Nanobody mutations against archaeal Rpo11

The nanobody covers a patch of Rpo11, a subunit of archaeal DNA-directed RNA polymerase, made up of a helix, a strand and nearby loops. This surface mixes nonpolar side chains, acidic side chains and exposed backbone.

Target sequence: MELQLLDKDKDSIRIQLLDADMTLVQPIINELIKDEGVDEVRHITGHPELDLPVLSIKVNNGKPQTALKRAAKTLSNEYKEALENLK

Starting nanobody: QGQLVESGGGLVQPGGSLRLSCADAGDPLNVYAMAWYRQAPGKERELVARIIGGGEINYADFVKGRFTISRDNAKSTLYLQMNSLKPEDTAMYYCARRDLSGYTLLQTYWGQGTRVTVSA

Co-folded model of the target and the binder:
Amino acid sequence: MELQLLDKDKDSIRIQLLDADMTLVQPIINELIKDEGVDEVRHITGHPELDLPVLSIKVNNGKPQTALKRAAKTLSNEYKEALENLK
Amino acid sequence: QGQLVESGGGLVQPGGSLRLSCADAGDPLNVYAMAWYRQAPGKERELVARIIGGGEINYADFVKGRFTISRDNAKSTLYLQMNSLKPEDTAMYYCARRDLSGYTLLQTYWGQGTRVTVSA
């Protein structure tokens, strides 16, 4: 899955999800929803044959790209912890 | 569409109490959570307390049992009972409603805020 910046403001970012895998996208969205510094999350899917999905994030604290990085890091740590607990 | 109106702020002595209210005129169908945040001068906005739609309540560590969040669904009003107030609690207090709906995943609505000042 690759990300392309579409638009960036002081408190918001819109990114296009290239070659998106919804099994990766949905957990990232779930972490953003739990993040108290995140005010808005929108997943925009446009025309199914022509458009790639867009993730829009608005924050009330810090920078929006930092919130996305934090969500991804949290998931990475959760997967590492899960692997270590497999028995 | 979410119009939130806070009230109940004011000047209070250390150790005193205030009850903040937040009237929520919005549609309750999509409410994921309601919360109180605060922002002191020169600081970033921080969570104070929240209620998730299933009834789970979370408090920031600095609350330490001094504040109680509650909601009266019949009056569409969110409350924050603030006891044992300290000077460091001085801030603008904001009500927030966090909605989840369809493919618009998360949207937060903010009130204008109510000022709390804790001073001798």

All structures and changes in binding here come from computation, not from measurement. Residues are numbered sequentially along each chain, without an antibody numbering scheme.

On the target, the helix presents Q26, I29 and I33, a loop carries E36 and V38, and the strand runs from D39 to H43. The nanobody's CDR3 loop lies along that strand, while its framework reaches target E36, D39 and N61. Each round mutates the current lead, the best design so far, beginning with the starting nanobody. Mutations always refer to the binder.

1. What does L106->F do in CDR3? It is predicted to be harmless, with no real change, and the current lead stays. Leucine rests against target I33 and V38 through V41, and forms a backbone hydrogen bond with V41. Phenylalanine keeps all of this except the V38 contact. Elsewhere, binder T104 gains a backbone bond to target H43, while binder R50 and R98 lose some contact. The site seems to accept a larger nonpolar group.

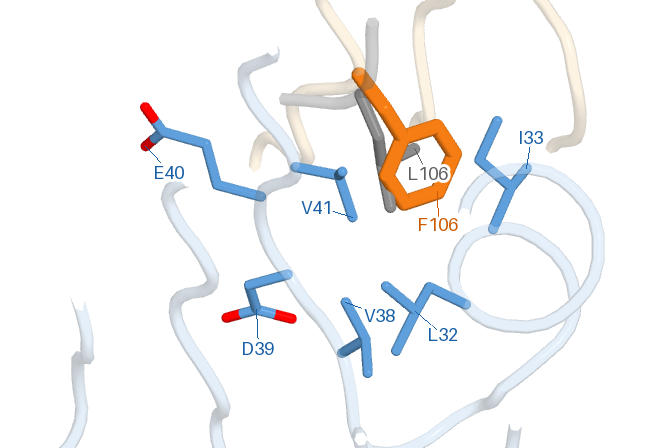
L106->F beside target I33, V38 and V41, with the old side chain gray, the new one orange and target residues blue. Throughout, dashed lines are the polar contacts of just the one model drawn; the description keeps to bonds found in a majority of the models.

2. How does an acid fare at the same position, with L106->D? The mutation is predicted to be harmful and is dropped. No reliable bound arrangement emerges, so the new contacts are unknown. A likely cost is placing a negative charge against nonpolar target I33 and V41, close to acidic D39 and E40.

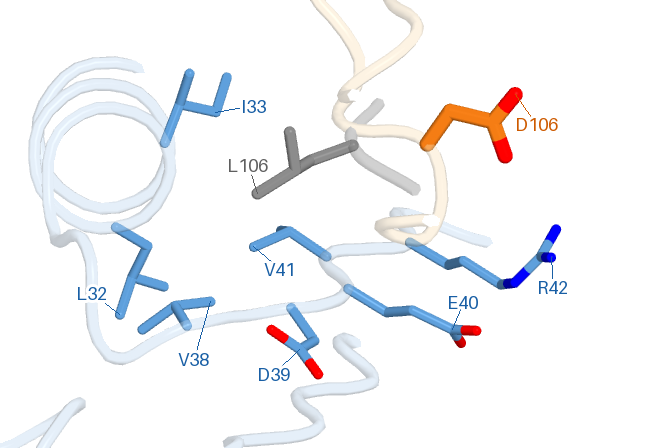
L106->D laid onto the earlier design's pose, with target I33, D39, E40 and V41.

3. What follows from Y32->F + R98->S? The pair is predicted to be harmful. In the current lead, Y32 of CDR1 lies against target I33, and R98 of CDR3 hydrogen-bonds to the backbone of target I33, D35 and V38. The variant cannot be placed with confidence. Serine is probably too short to make those bonds, though the lost tyrosine hydroxyl could also matter.

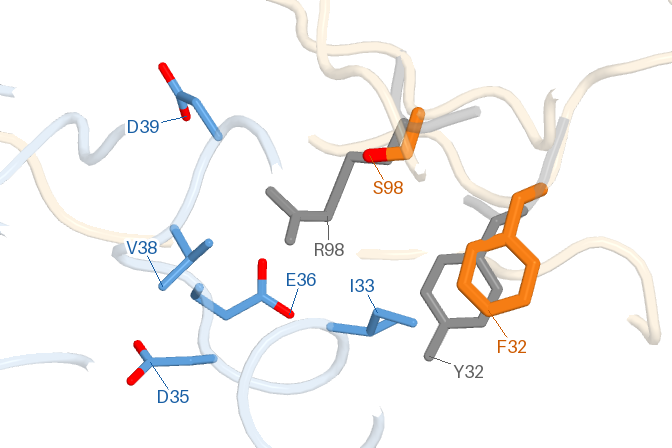
Y32->F + R98->S laid onto the earlier design's pose, near target I33, D35 and V38.

4. How does CDR3 respond to T104->W + T108->Y? This combination is predicted to be harmful. Binder T104 touches target R42, while binder T108 sits against target D39 and hydrogen-bonds to its backbone. Large rings in place of compact threonines may crowd the strand, but the variant's position is uncertain and neither mutation can be singled out.

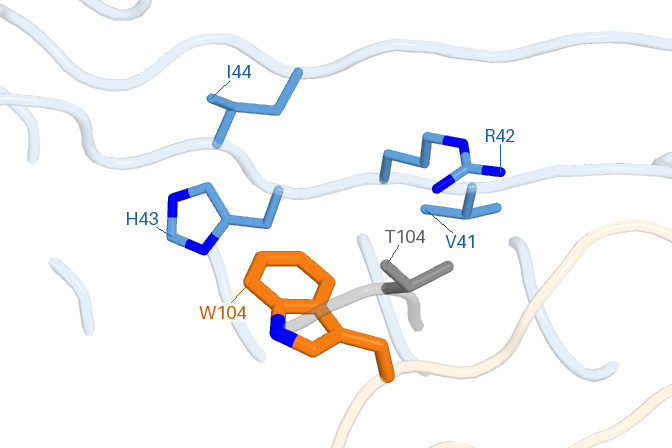
T104->W laid onto the earlier design's pose, beside target V41, R42 and H43.

5. What about T104->V alone? Predicted binding is about the same, so the mutation counts as harmless but is not adopted. Valine resembles threonine in shape, with a methyl replacing the hydroxyl. Packing against target R42 gives way to a light touch on V41 and R42, suggesting that this contact contributes little in the starting design.

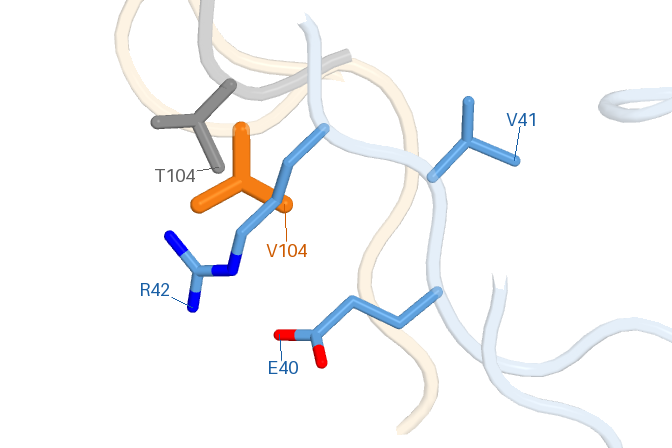
T104->V with target E40, V41 and R42.

6. What is the effect of Y32->N + R98->K? Together they are predicted to be harmful. The model offers no dependable pose to compare with the ring's contact on target I33 or the arginine's bonds to target backbone. Asparagine has less nonpolar surface than tyrosine, and lysine keeps the charge but lacks arginine's fan of hydrogen-bond donors. Either difference could be responsible.

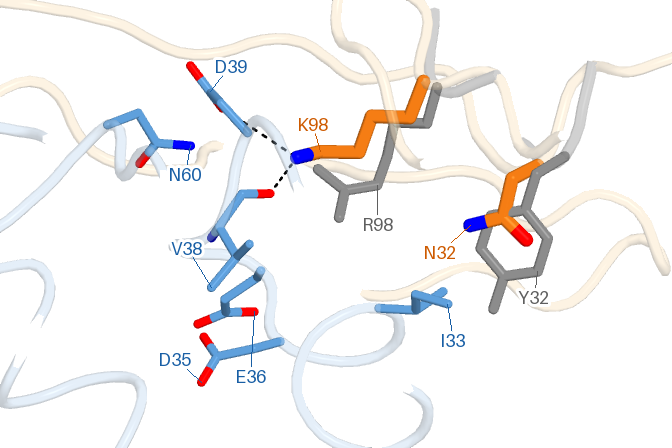
Y32->N + R98->K near target I33, D35, E36 and V38.

7. Where does L106->H + Q107->K leave the design? The change is predicted to be harmful, and the current lead stands. Binder L106 contacts the patch around target I33 and V41, and its neighbor Q107 leans on target E40. How the variant sits is unresolved. Polar histidine may suit the patch poorly, although this round cannot separate its effect from the lysine's.

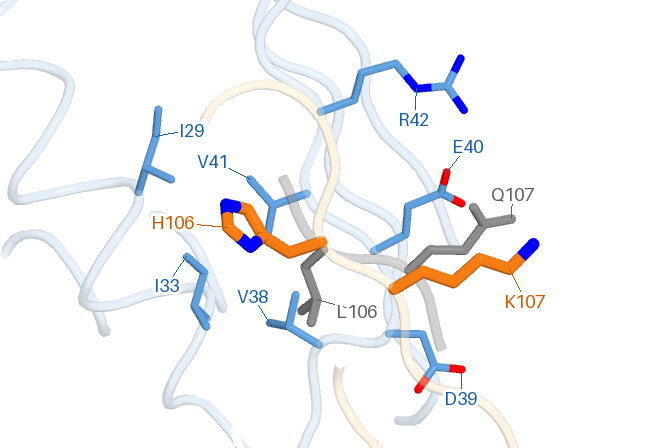
L106->H + Q107->K with target I33, E40 and V41.

8. What happens with L106->Q + T108->S? These mutations are predicted to be harmful. Both original residues pair with the target strand through their backbones, at V41 and D39 respectively, and the variant has no trustworthy placement. Glutamine adds polarity and serine removes a methyl group, so poorer packing around those bonds is a plausible cause.

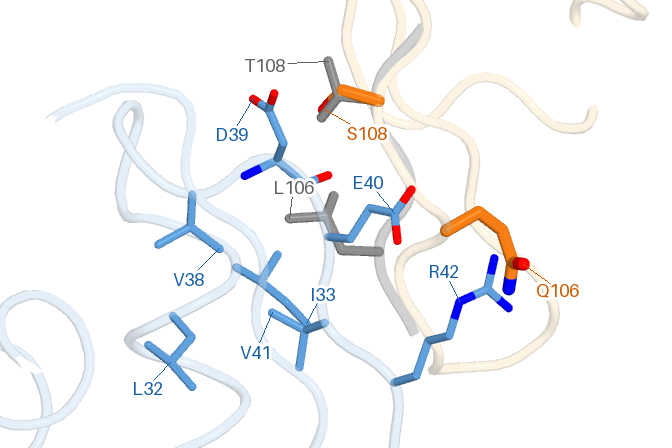
L106->Q + T108->S laid onto the earlier design's pose, with target I33, D39 and V41.

9. What comes of Y103->P in CDR3? It is predicted to be helpful, and the variant becomes the current lead. Tyrosine only grazes target R42 and H43, whereas the proline's backbone accepts a hydrogen bond from Q26 on the target helix. Binder T104 gains contact with target H43, though binder L106 loses contact with target D39. Proline's ring restricts the backbone and may hold the loop in a better-fitting shape.

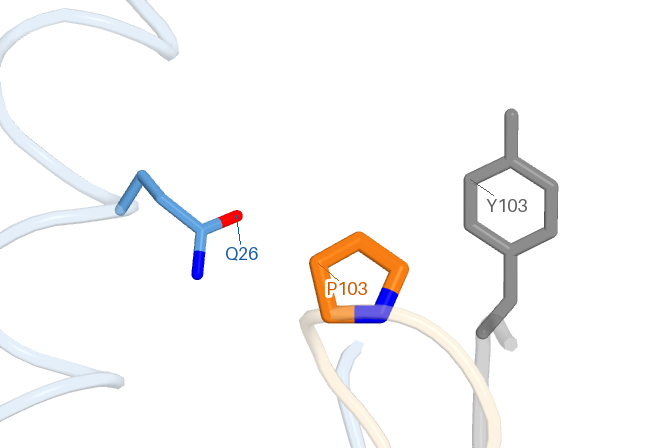
Y103->P beside target Q26, with the old binder laid onto the new pose.

10. How does L105->T + Q107->K compare? The pair is predicted to be helpful, and both are carried forward. At binder position 105, packing on target R42 fades to a slight touch. At 107, a glutamine that now barely reaches the strand becomes a lysine that forms a salt bridge with target E40. Binder R50 loses a bond to the backbone of target K34. The new charge pair is a likely benefit, but neither mutation is tested alone.

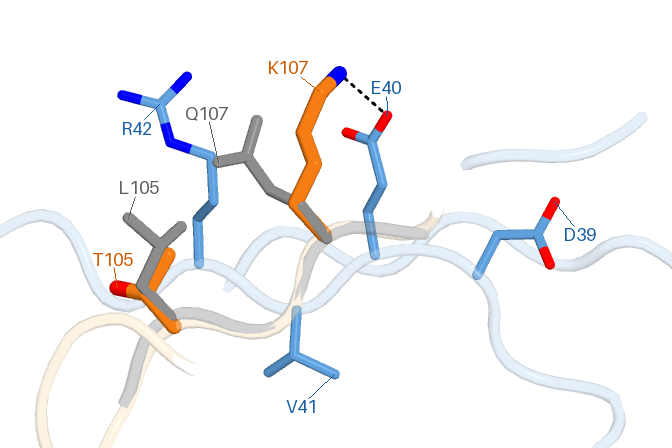
L105->T + Q107->K along target D39, E40, V41 and R42.

11. What does G55->S + T104->G bring? It is predicted to be harmful and is set aside. Position 55 in CDR2 makes no lasting target contact with either residue. Binder T104 now nestles against target I29 and H43, which glycine only brushes, and binder R50 also loses its packing on target E36. The missing side chain or a looser loop may explain the result, though an indirect effect of the serine remains possible.

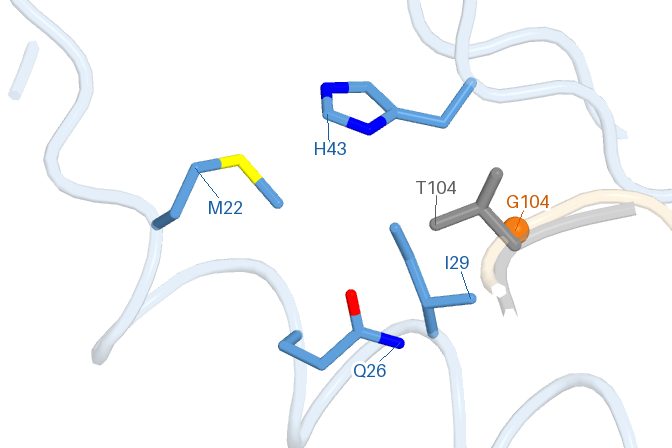
T104->G with target M22, Q26, I29 and H43.

12. How do two tyrosines fare, in L106->Y + K107->Y? They are predicted to be very harmful. The current lead uses these positions to cover target I33, V38 and V41 and to pair with target E40, and the variant finds no convincing pose. Tyrosine at 107 cannot form the salt bridge. At 106, where phenylalanine is tolerated in round 1, the extra hydroxyl may add a cost.

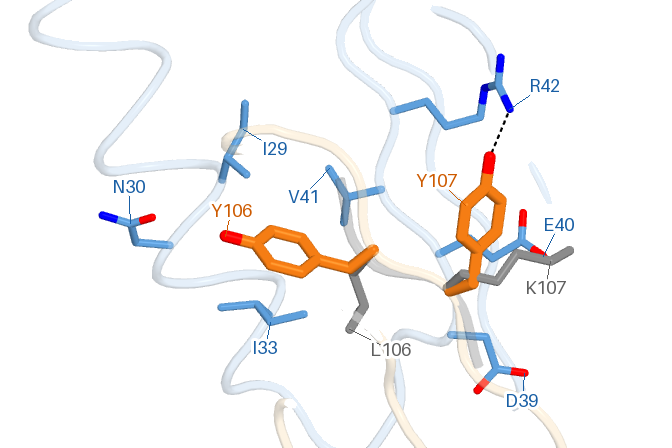
L106->Y + K107->Y near target I33, E40 and V41.

13. What does R98->L do on its own? This single mutation is predicted to be strongly harmful. Arginine donates hydrogen bonds to the backbone of target I33, D35 and V38, around the end of the helix, and a leucine side chain can donate none. The variant's binding geometry is uncertain, but the result points to R98 as an anchor and agrees with rounds 3 and 6.

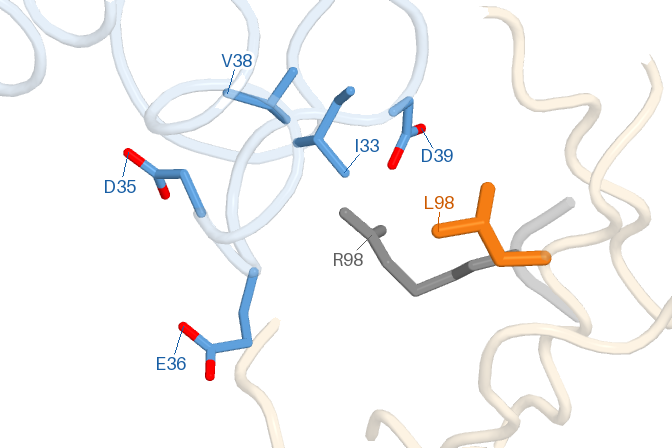
R98->L laid onto the earlier design's pose, with target I33, D35 and V38.

14. How does CDR1 respond to Y32->I? The swap is predicted to be harmful. Tyrosine lies against target I33, which the shorter, branched isoleucine hardly reaches. In the framework, Y37 loses its bond to the backbone of target E36, and E44 loses its contacts with target N61 and G62. The ring may therefore help set the angle of the whole binder.

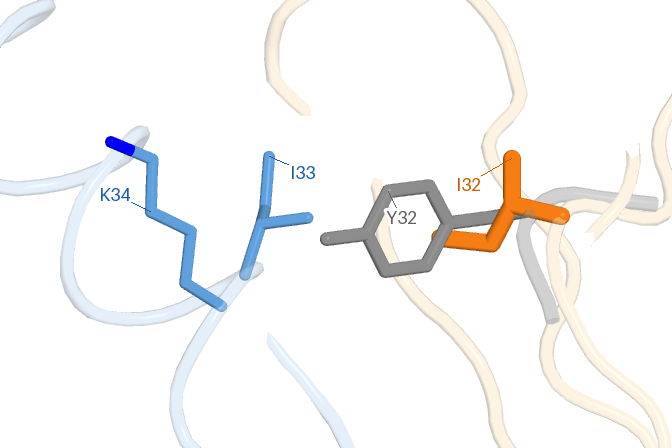
Y32->I beside target I33 and K34.

15. What results from T104->G + K107->R? The two together are predicted to be very harmful. Glycine only skims target I29 and H43, and arginine, despite its positive charge, does not keep the salt bridge to target E40. Hydrogen bonds from binder R98 to target I33 and from binder P103 to target Q26 also disappear. CDR3 appears to loosen at several points, with each mutation's share unknown.

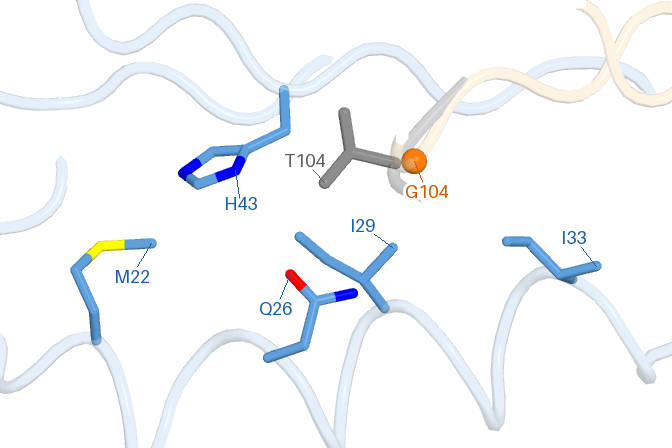
T104->G among target Q26, I29, I33 and H43.

16. What about the smaller side chains of T104->A + L106->V? They are predicted to be highly harmful. Alanine still contacts target I29 and H43. Valine keeps target I33 and V41 but trades V38 and D39 for E40. Binder R98 gains a bond to the backbone of target L32, while binder Y37 and E44 lose contacts with the target loops. The local changes hardly explain so large an effect, which may reflect a shift in how the binder sits.

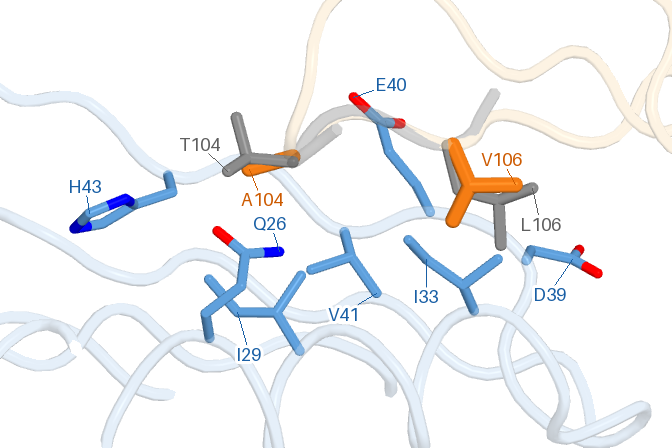
T104->A + L106->V with target I29, I33, V41 and H43.

17. What does N58->K do in CDR2? It is predicted to be helpful and joins the current lead. Asparagine has no stable contact with the target, while the longer lysine reaches target E36, lies against it and forms a salt bridge. Binder Y37 gains packing on the same glutamate. Although E36 already pairs with binder R50, it seems to favor another positive neighbor.

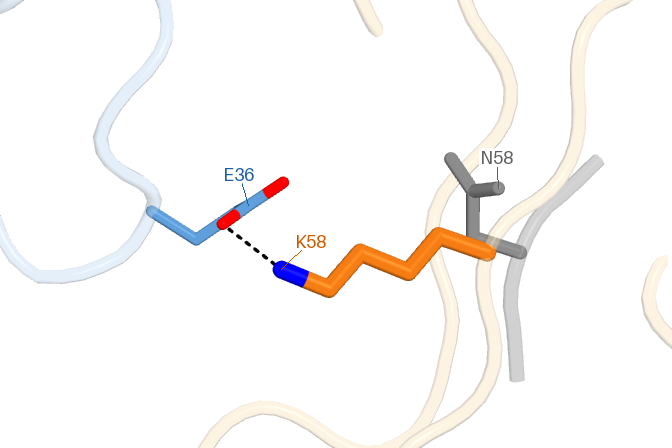
N58->K beside target E36.

18. How does K58->N + L106->V turn out? The pair is predicted to be very harmful, so the current lead stays. Asparagine gives up the salt bridge to target E36, and binder Y37 loses its contacts there too. Valine again exchanges target V38 for E40. Since this loss is larger than the gain in round 17, the shorter side chain at 106 probably contributes.

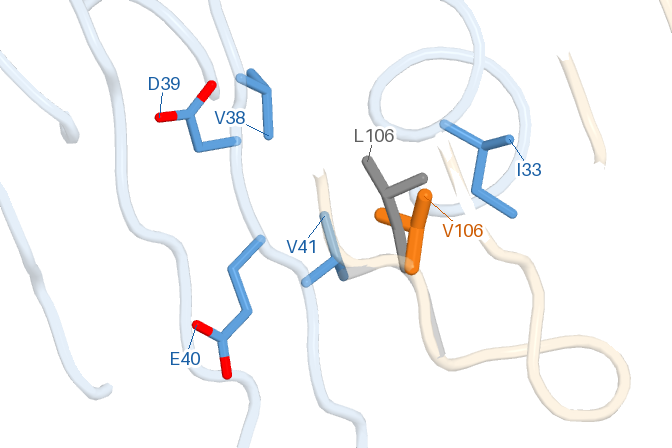
L106->V with target I33, V38, E40 and V41.

The best design overall is the lead from round 17, carrying Y103->P + L105->T + Q107->K + N58->K. It is predicted to bind far better than the starting nanobody, and its interface is modelled with confidence.

Final sequence: QGQLVESGGGLVQPGGSLRLSCADAGDPLNVYAMAWYRQAPGKERELVARIIGGGEIKYADFVKGRFTISRDNAKSTLYLQMNSLKPEDTAMYYCARRDLSGPTTLKTYWGQGTRVTVSA

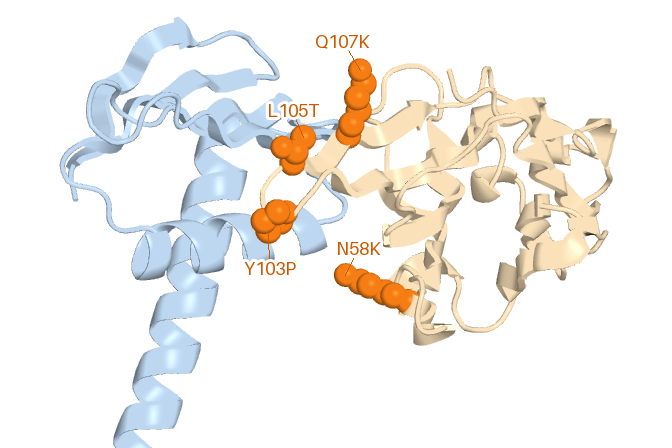
The whole final complex, with the target pale blue, the binder pale orange and side chains that differ from the start as orange spheres.

The predictions favor a binder whose CDR3 pairs with the target strand, through backbone bonds from binder 106 and 108 to target V41 and D39, and whose arginine at 98 grips the backbone at the helix end. Around target I33 they favor nonpolar cover from binder Y32, L100 and L106, with phenylalanine tolerated at 106 in the starting design. Proline at binder 103 accompanies a backbone bond to target Q26, and threonine at 104 fits against target I29 and H43.

The target's glutamates are best matched in these models by positive partners: binder R50 and K58 for E36, supported by Y37 and L47, and binder K107, introduced together with T105, for E40. The predictions argue against replacing binder R98, putting an acid at 106 or exchanging the ring at 32 for isoleucine. Less directly, since the evidence comes from paired mutations, they also disfavor polar residues or valine at 106, glycine at 104, bulky rings at 104 and 108 together, and tyrosine or arginine in place of K107.